The target was a DUF3127 domain-containing protein.

Target sequence: MEIKGTIKKISATVQISERFRKREFVVEYASNPDYPQPLQFEMVQDRCELLDPFQEGQQVEISFDLRGREWTNPQGQVKYFNTLQAWKLVAEKSSANPAAPKPAKTETGPIPQEQPGWLENETSDDLPF

Starting antibody Fv, numbered sequentially along each chain: VH: QVQLQESGPGLVKPSETLSLTCTVSGFSDSKHNYHWVRQAPGKGLEWLGVIYGSGTTTYNTPFTSRLTISVDTSKNQFSLKLSSVTAADTAVYYCARAEQGSIQHWGQGTLVTVSS VL: EIVLTQSPDFQSVTPKEKVTITCRASQSVGRLLHWYQQKPDQSPKLLIKHASDLLSGIPSRFSGSGSGTDFTLTINSLEAEDAATYYCQQQWDYPYTFGQGTKLEIK

The predicted pose of the binder on its target:
């Protein structure tokens, strides 16, 4: 799947376990310009370095896959979690748009993630993504 | 143009440690990810592991107890040590570098024979 | 571990014919499937990355397609120099794995 958007945040690479590393980034997707969507993506494994040449505020096209998983909480309720796993990032060839100096880009805190993450169960063999 | 070259002994005795060095030349950057892959004679390719520029490593499951990959960024070299070798470890060993997320640049390979 | 199964294992082909090699993954690998060519006594050469992206310098007679679990490498007009073993490789998750290979020979 592909979308176009503007990079809002690029995080550092994190080694989660012996066999898993990831790098999160946020892209603002705005099919309707009045209602921008801050979407969190991750690059995993060897792909983490694909973000190195990119900066916040840059317009990009993102190729990604949807990953989902099921988790049963202690109350026996089944929960579902989705991840946007990017595998390609290309600078958008659209018109140049000089960013106005806006403190909001650095002052917009990270969009909170209320999911348990990878379920806080950090065994490397249980995380195939 | 980046170039990779494997070096090390071509013959190793059973139960000893296989030790190889990969020298990276041309345009090199310690931030790249470097892989070891092997190929037994007449067989397919087997991924052994990766080392990142940070020094962090990930190994293929059968090798986690025997394999060590390390890097010397000051010499543009990375190495492989495989302990307790048997005849099943006889293979051509390749070092390789990832480019844009894909394993792209390969050394010419070096045959290591495990024999008494 | 993601298993890649290629078909056929071996094929003897006449020059200028169309050749199709398939790779089937045991689970989805998205588009993170690559194709390598290996000639005798040579290292592997990356032909196609991300299922369909042809590397610079690779002849246009090579093409790749597929996503998820089913992938195809196509050589539209075989040349004598294309006699080699071809491997698919997934980079979706560790351990990275290769298919068993497909050997092409010229009749």
């Amino acid at each position: 799947m592909e979308i176009k958007g503007t990079i809002k945040k690029i995080s550092a690479t994190v080694q989660i376990s012996e066999r898993f590393r990831k790098r999160e980034f946020v892209v603002e997707y705005a099919s309707n310009p009045d209602y921008p969507q801050p979407l969190q993506f991750e690059m995993v494994q060897d792909r983490c370095e694909l973000l190195d040449p990119f900066q916040e505020g840059q317009q990009v096209e993102i190729s990604f896959d949807l990953r989902g998983r099921e988790w049963t909480n202690p109350q026996g309720q089944v929960k579902y979690f989705n991840t946007l796993q990017a595998w390609k990032l290309v600078a958008e060839k659209s018109s140049a748009n000089p960013a106005a100096p806006k403190p909001a880009k650095t002052e917009t805190g990270p969009i909170p993630q209320e999911q348990p993450g990878w379920l806080e169960n950090e065994t490397s063999d249980d995380l195939p993504f | 143009q980046v170039q990779l070259q494997e070096s090390g002994p071509g013959l190793v005795k059973p139960s000893e440690t296989l030790s190889l060095t990969c020298t990276v030349s041309g345009f090199s950057d310690s931030k790249h990810n470097y892989h070891w892959v092997r190929q037994a004679p007449g067989k397919g390719l087997e991924w052994l592991g990766v080392i990142y520029g940070s020094g962090t490593t990930t190994y293929n499951t059968p090798f986690t107890s025997r394999l060590t990959i390390s890097v010397d960024t000051s010499k543009n070299q990375f190495s492989l040590k495989l302990s307790s070798v048997t005849a099943a470890d006889t293979a051509v060993y390749y070092c390789a570098r990832a480019e844009q997320g894909s394993i792209q640049h390969w050394g010419q390979g070096t045959l290591v024979t495990v024999s008494s | 571990e993601i298993v890649l199964t290629q078909s056929p294992d071996f094929q003897s082909v006449t020059p200028k014919e169309k050749v199709t090699i398939t790779c089937r993954a045991s689970q989805s690998v998205g588009r993170l499937l690559h194709w390598y060519q290996q000639k005798p006594d040579q290292s592997p050469k990356l032909l196609i990355k991300h299922a369909s992206d042809l590397l610079s310098g690779i002849p246009s007679r090579f093409s790749g397609s597929g996503s998820g679990t089913d992938f195809t490498l196509t050589i539209n007009s075989l040349e004598a120099e294309d006699a080699a073993t071809y491997y698919c490789q997934q980079q979706w998750d560790y351990p990275y794995t290769f298919g068993q290979g497909t050997k092409l020979e010229i009749k």

Every structure and binding outcome here was computed, not measured.

## Mutant 1

We began with light-chain H50V/Y94D. His50 had rested against target Trp87, and Tyr94 against target Gln45. Engineered into the starting design, our first baseline, the pair loosened predicted binding. No reliable pose emerged, though losing two aromatic surfaces plausibly cost packing.

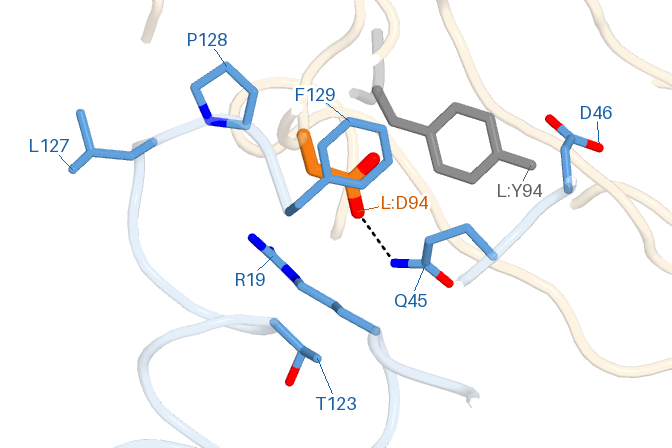
Light-chain Y94D near target Gln45 and Asp46, with the old side chain gray, the new one orange and target residues blue. Only one of the repeated predictions is pictured each time, with dashes for its possible hydrogen bonds; only those that persist from model to model count as bonds in the text.

## Mutant 2

Next came light-chain G30K/D93V. Gly30 had grazed target Asp65, and Asp93 target Pro128 and Phe129. Carrying both mutations, the antibody was predicted to bind far worse than the baseline. It could not be placed with confidence, so the contacts offered no explanation.

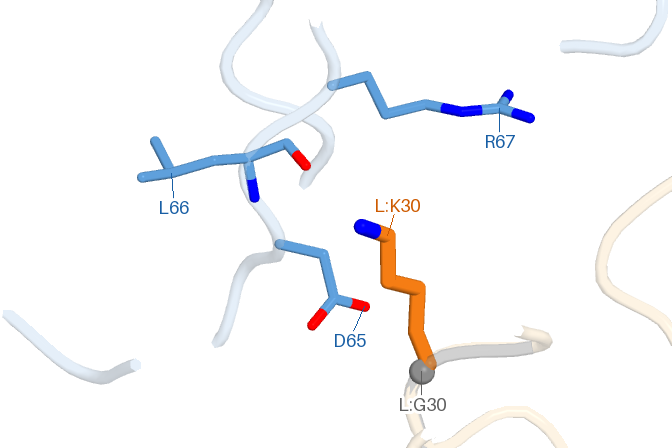
Light-chain G30K, overlaid on the baseline pose near target Asp65 and Arg67.

## Mutant 3

Heavy-chain Q100E changed a CDR-H3 glutamine that brushed target Leu50. It was expected to raise affinity, and it became the baseline. The glutamate made the same faint contact, leaving the gain unexplained.

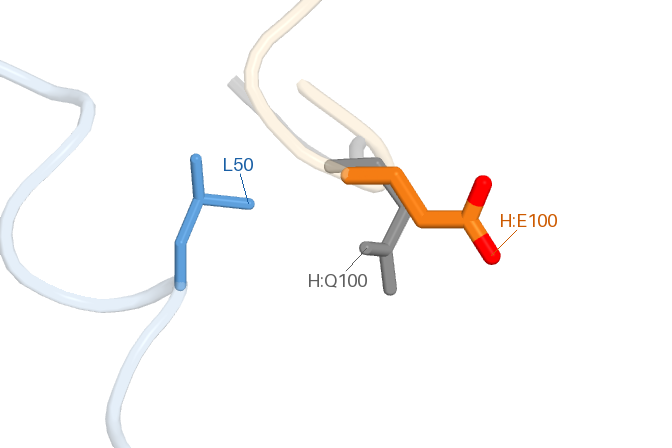
Heavy-chain Q100E beside target Leu50.

## Mutant 4

Here heavy-chain T56H joined light-chain G30K/D93L. Thr56 and Gly30 had skimmed target Gln15 and Asp65, respectively, while Asp93 now formed a salt bridge with target Arg67. The computed verdict was much weaker binding, with no dependable pose. Like Mutant 2, this one put lysine at light-chain 30 and removed the acid at 93, casting suspicion on both changes without separating them.

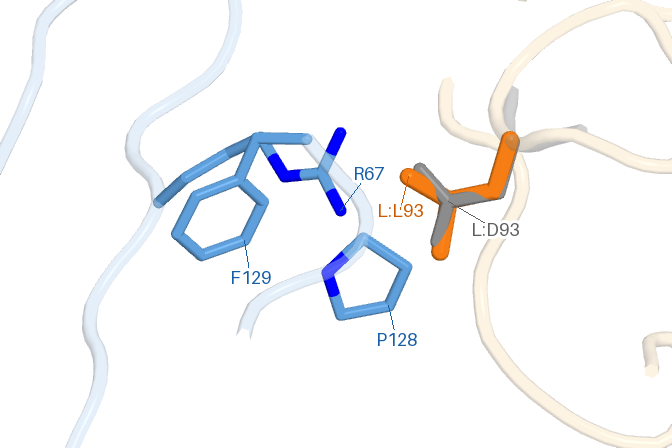
Light-chain D93L, overlaid on the baseline pose near target Arg67.

## Mutant 5

Heavy-chain Y59D/A98S altered residues in CDR-H2 and CDR-H3 that had no consistent target contact. Built into the baseline, the pair tightened predicted binding and was kept. Asp59 made a salt bridge and a backbone hydrogen bond with target Arg19, while Ser98 just reached target Asp46. The new charge pair seemed the likelier cause, although neither mutation was tried alone.

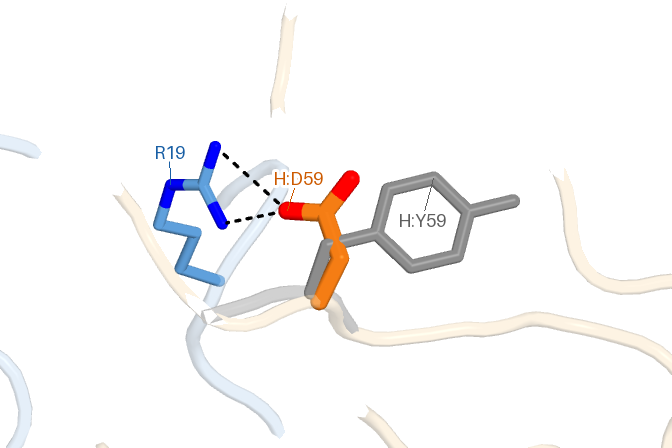
Heavy-chain Y59D beside target Arg19, with the earlier antibody overlaid on the mutant's pose.

## Mutant 6

Heavy-chain T58V/D59Y replaced a threonine lying lightly against target Glu18 and Arg19, along with the aspartate paired to that arginine. With these, the antibody was modelled as binding far worse. Val58 only grazed Glu18, and Tyr59 only grazed Arg19. That strengthened the case for the salt bridge, though the valine may have shared the blame.

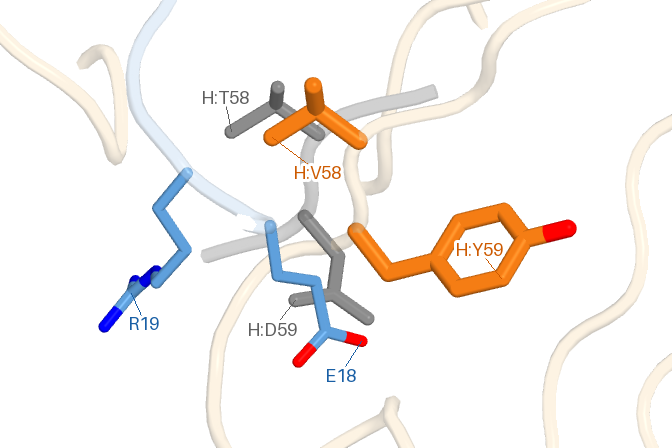
Heavy-chain T58V/D59Y beside target Glu18 and Arg19.

## Mutant 7

Then came heavy-chain N33R/Y52M with light-chain Y94R. Asn33 had hydrogen-bonded to target Glu49 and the backbone of target Asp46. Tyr52 had lain against target Arg21 and Asp46, and Tyr94 against target Gln45. The trio was expected to lower affinity sharply, and gave no trustworthy pose. Even with acids nearby, long arginines may have been poor substitutes for closely fitted residues.

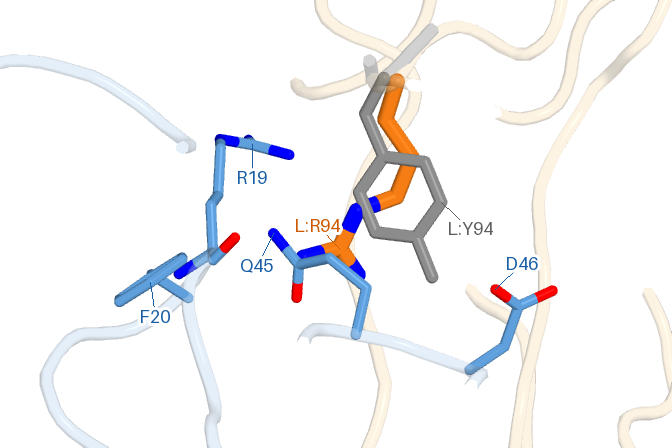
Light-chain Y94R, overlaid on the baseline pose near target Arg19, Gln45 and Asp46.

## Mutant 8

Heavy-chain Y52H accompanied light-chain R31W. Tyr52 had covered target Arg21 and Asp46, while Arg31 had bridged to target Glu2 and leaned on target Trp87. The prediction was greatly weakened binding, without a convincing pose. Tryptophan could not supply arginine's charge, and histidine offered a smaller ring than tyrosine, so either might have mattered.

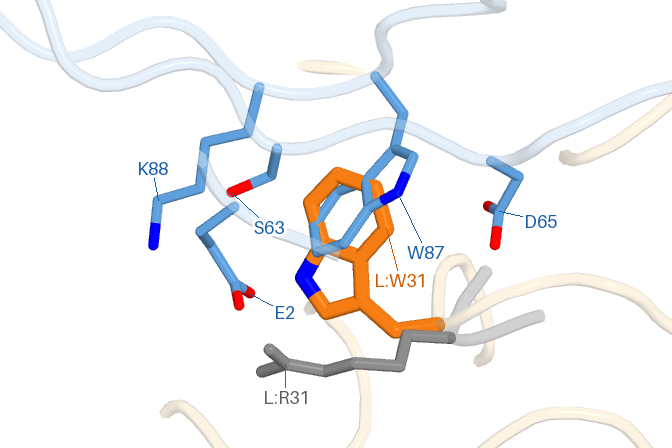
Light-chain R31W, overlaid on the baseline pose near target Glu2 and Trp87.

## Mutant 9

Light-chain G30S added a small side chain where the CDR-L1 glycine brushed target Asp65. Introduced into the baseline, it loosened predicted binding. Ser30 made only glancing contact with target Asp65 and Trp87. Light-chain Leu32 gained packing against target Arg47, but light-chain Asp93 lost its bridge to target Arg67, suggesting an indirect cost.

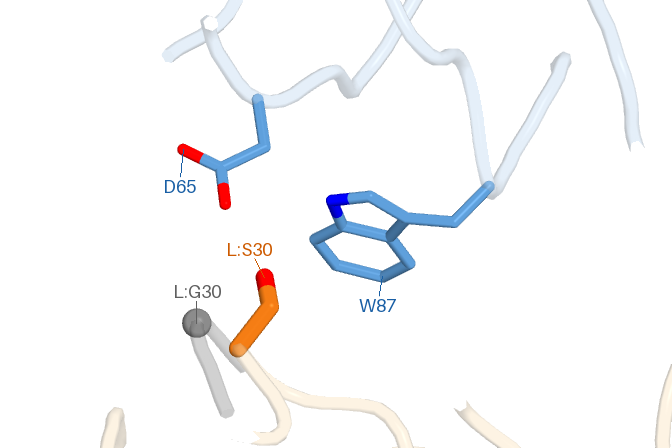
Light-chain G30S beside target Asp65 and Trp87.

## Mutant 10

Light-chain W92Y changed a CDR-L3 tryptophan that lay against target Asp65 and Arg67, with a backbone hydrogen bond to the latter. Carrying tyrosine, the antibody was predicted to bind far worse. The pose was too uncertain to show why, but an aromatic ring alone apparently did not suffice.

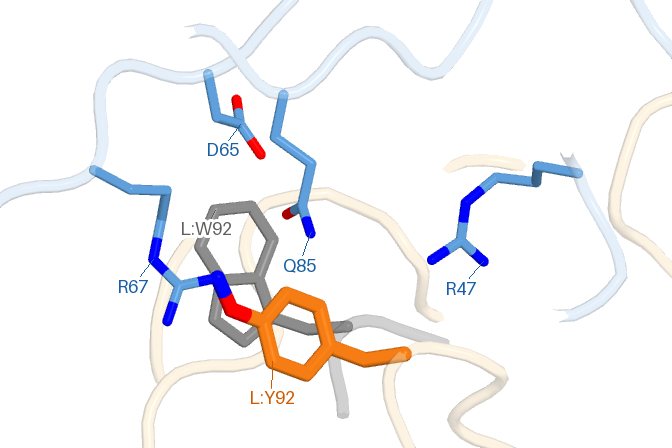
Light-chain W92Y near target Asp65 and Arg67.

## Mutant 11

Heavy-chain Y52F removed the hydroxyl from the ring contacting target Arg21 and Asp46. This was expected to lower affinity. Phenylalanine kept both contacts, while the light chain again gained Leu32 packing and lost the Asp93 salt bridge. Perhaps the hydroxyl influenced how the whole interface settled.

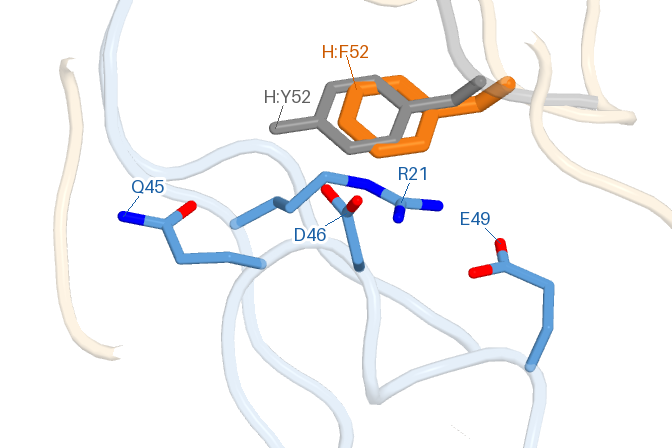
Heavy-chain Y52F near target Arg21, Asp46 and Glu49.

## Mutant 12

Heavy-chain G101A added a methyl group where a CDR-H3 glycine skimmed target Leu50. Computed binding came out weaker, so Mutant 5 remained the baseline. Ala101 pressed against target Asp46, and the pose shifted. Despite some new contacts, heavy-chain Asn33 lost its hold on Asp46, and light-chain Arg31 left target Glu2 and sat near the similarly charged target Lys88. Glycine probably allowed a better seating.

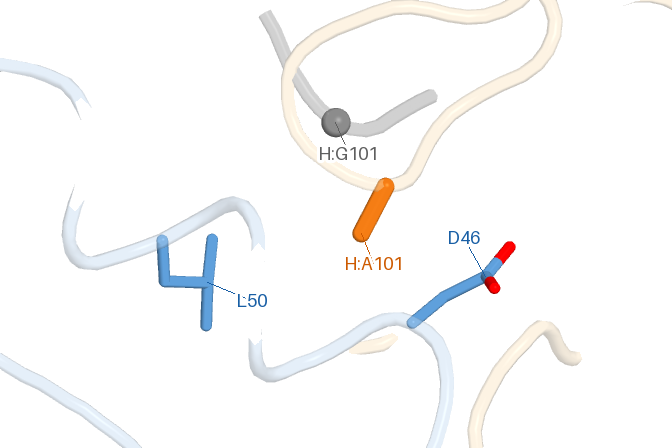
Heavy-chain G101A near target Asp46 and Leu50, with the baseline overlaid on the mutant's pose.

## Mutant 13

Heavy-chain T56S came with light-chain D53E/W92Q. Thr56 had grazed target Gln15, Asp53 had paired with target Lys88, and Trp92 had covered target Asp65 and Arg67. Engineered together, they tightened predicted binding and became the baseline.

Ser56 made no lasting contact, Glu53 kept the salt bridge, and Gln92 formed a hydrogen bond with target Gln85 and a backbone one with target Arg47. Packing was added at target Arg19, Arg47 and Glu49, although light-chain Arg31 and Asp93 lost their salt bridges. A flexible amide may have found partners that a rigid tyrosine could not, but its contribution was not isolated.

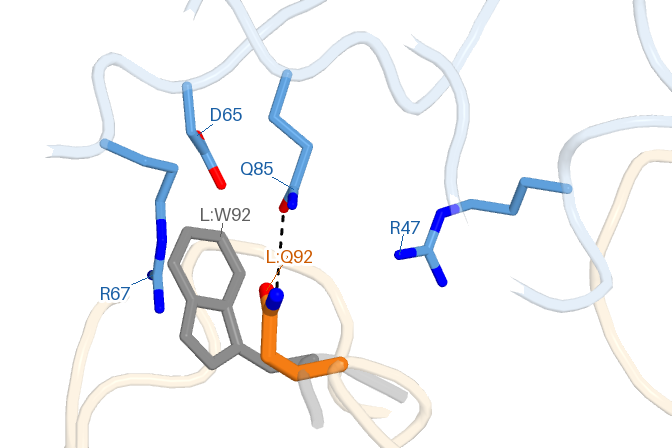
Light-chain W92Q among target Arg47, Asp65, Arg67 and Gln85.

## Mutant 14

Light-chain G30S/R31K altered the glycine brushing target Asp65 and Arg67, and the arginine resting on target Trp87. Carrying both, the antibody was predicted to bind much like the baseline, and they were not kept. Ser30 hydrogen-bonded to Asp65 and Lys31 preserved the packing, but heavy-chain Asp59 lost its backbone hydrogen bond with target Arg19. Gain and loss may have cancelled.

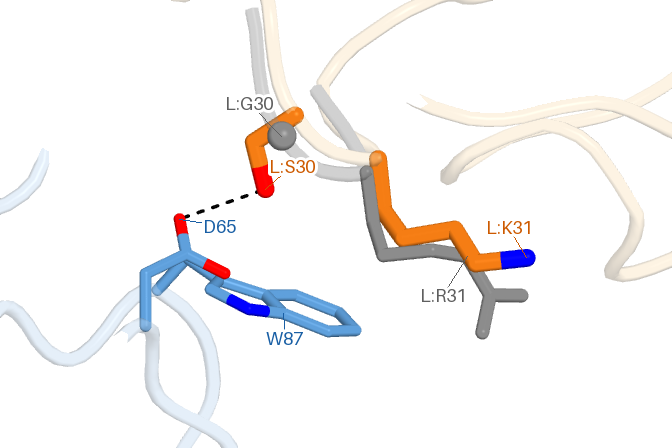
Light-chain G30S/R31K beside target Asp65 and Trp87.

## What the predictions favored

Mutant 13 was the best overall, carrying heavy-chain T56S/Y59D/A98S/Q100E and light-chain D53E/W92Q. It was predicted to bind far better than the start, with moderate confidence in its interface.

Final sequence: VH: QVQLQESGPGLVKPSETLSLTCTVSGFSDSKHNYHWVRQAPGKGLEWLGVIYGSGSTTDNTPFTSRLTISVDTSKNQFSLKLSSVTAADTAVYYCARSEEGSIQHWGQGTLVTVSS VL: EIVLTQSPDFQSVTPKEKVTITCRASQSVGRLLHWYQQKPDQSPKLLIKHASELLSGIPSRFSGSGSGTDFTLTINSLEAEDAATYYCQQQQDYPYTFGQGTKLEIK

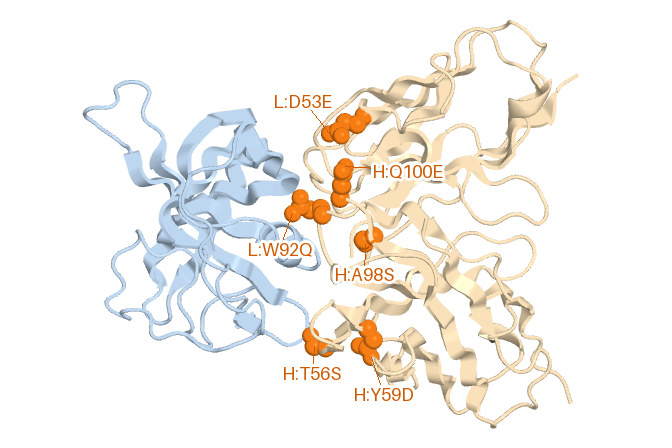
The final complex, with the target pale blue, the antibody pale orange and side chains differing from the start as orange spheres.

On the heavy chain, the predictions favored an acid at 59 facing target Arg19, glutamate at 100, and glycine at 101. Around target Asp46 and Glu49, they favored keeping the small hydrogen-bonding Asn33 and Tyr52, hydroxyl included.

On the light chain, the favored design surrounded target Trp87 with Leu32, His50 and a long basic residue at 31, and offered an acid at 53 to target Lys88. Its CDR-L3 residues Gln91, Gln92, Asp93, Tyr94 and Tyr96 spread hydrogen bonds across target Gln45, Asp46, Arg47 and Gln85.

The predictions argued against tyrosine at light-chain 92, phenylalanine at heavy-chain 52 and alanine at heavy-chain 101, while serine at light-chain 30 was at best tolerated. Less certainly, because the mutations came in groups, they disfavored lysine at light-chain 30 with a hydrophobic residue at 93, and either charge in place of light-chain Tyr94.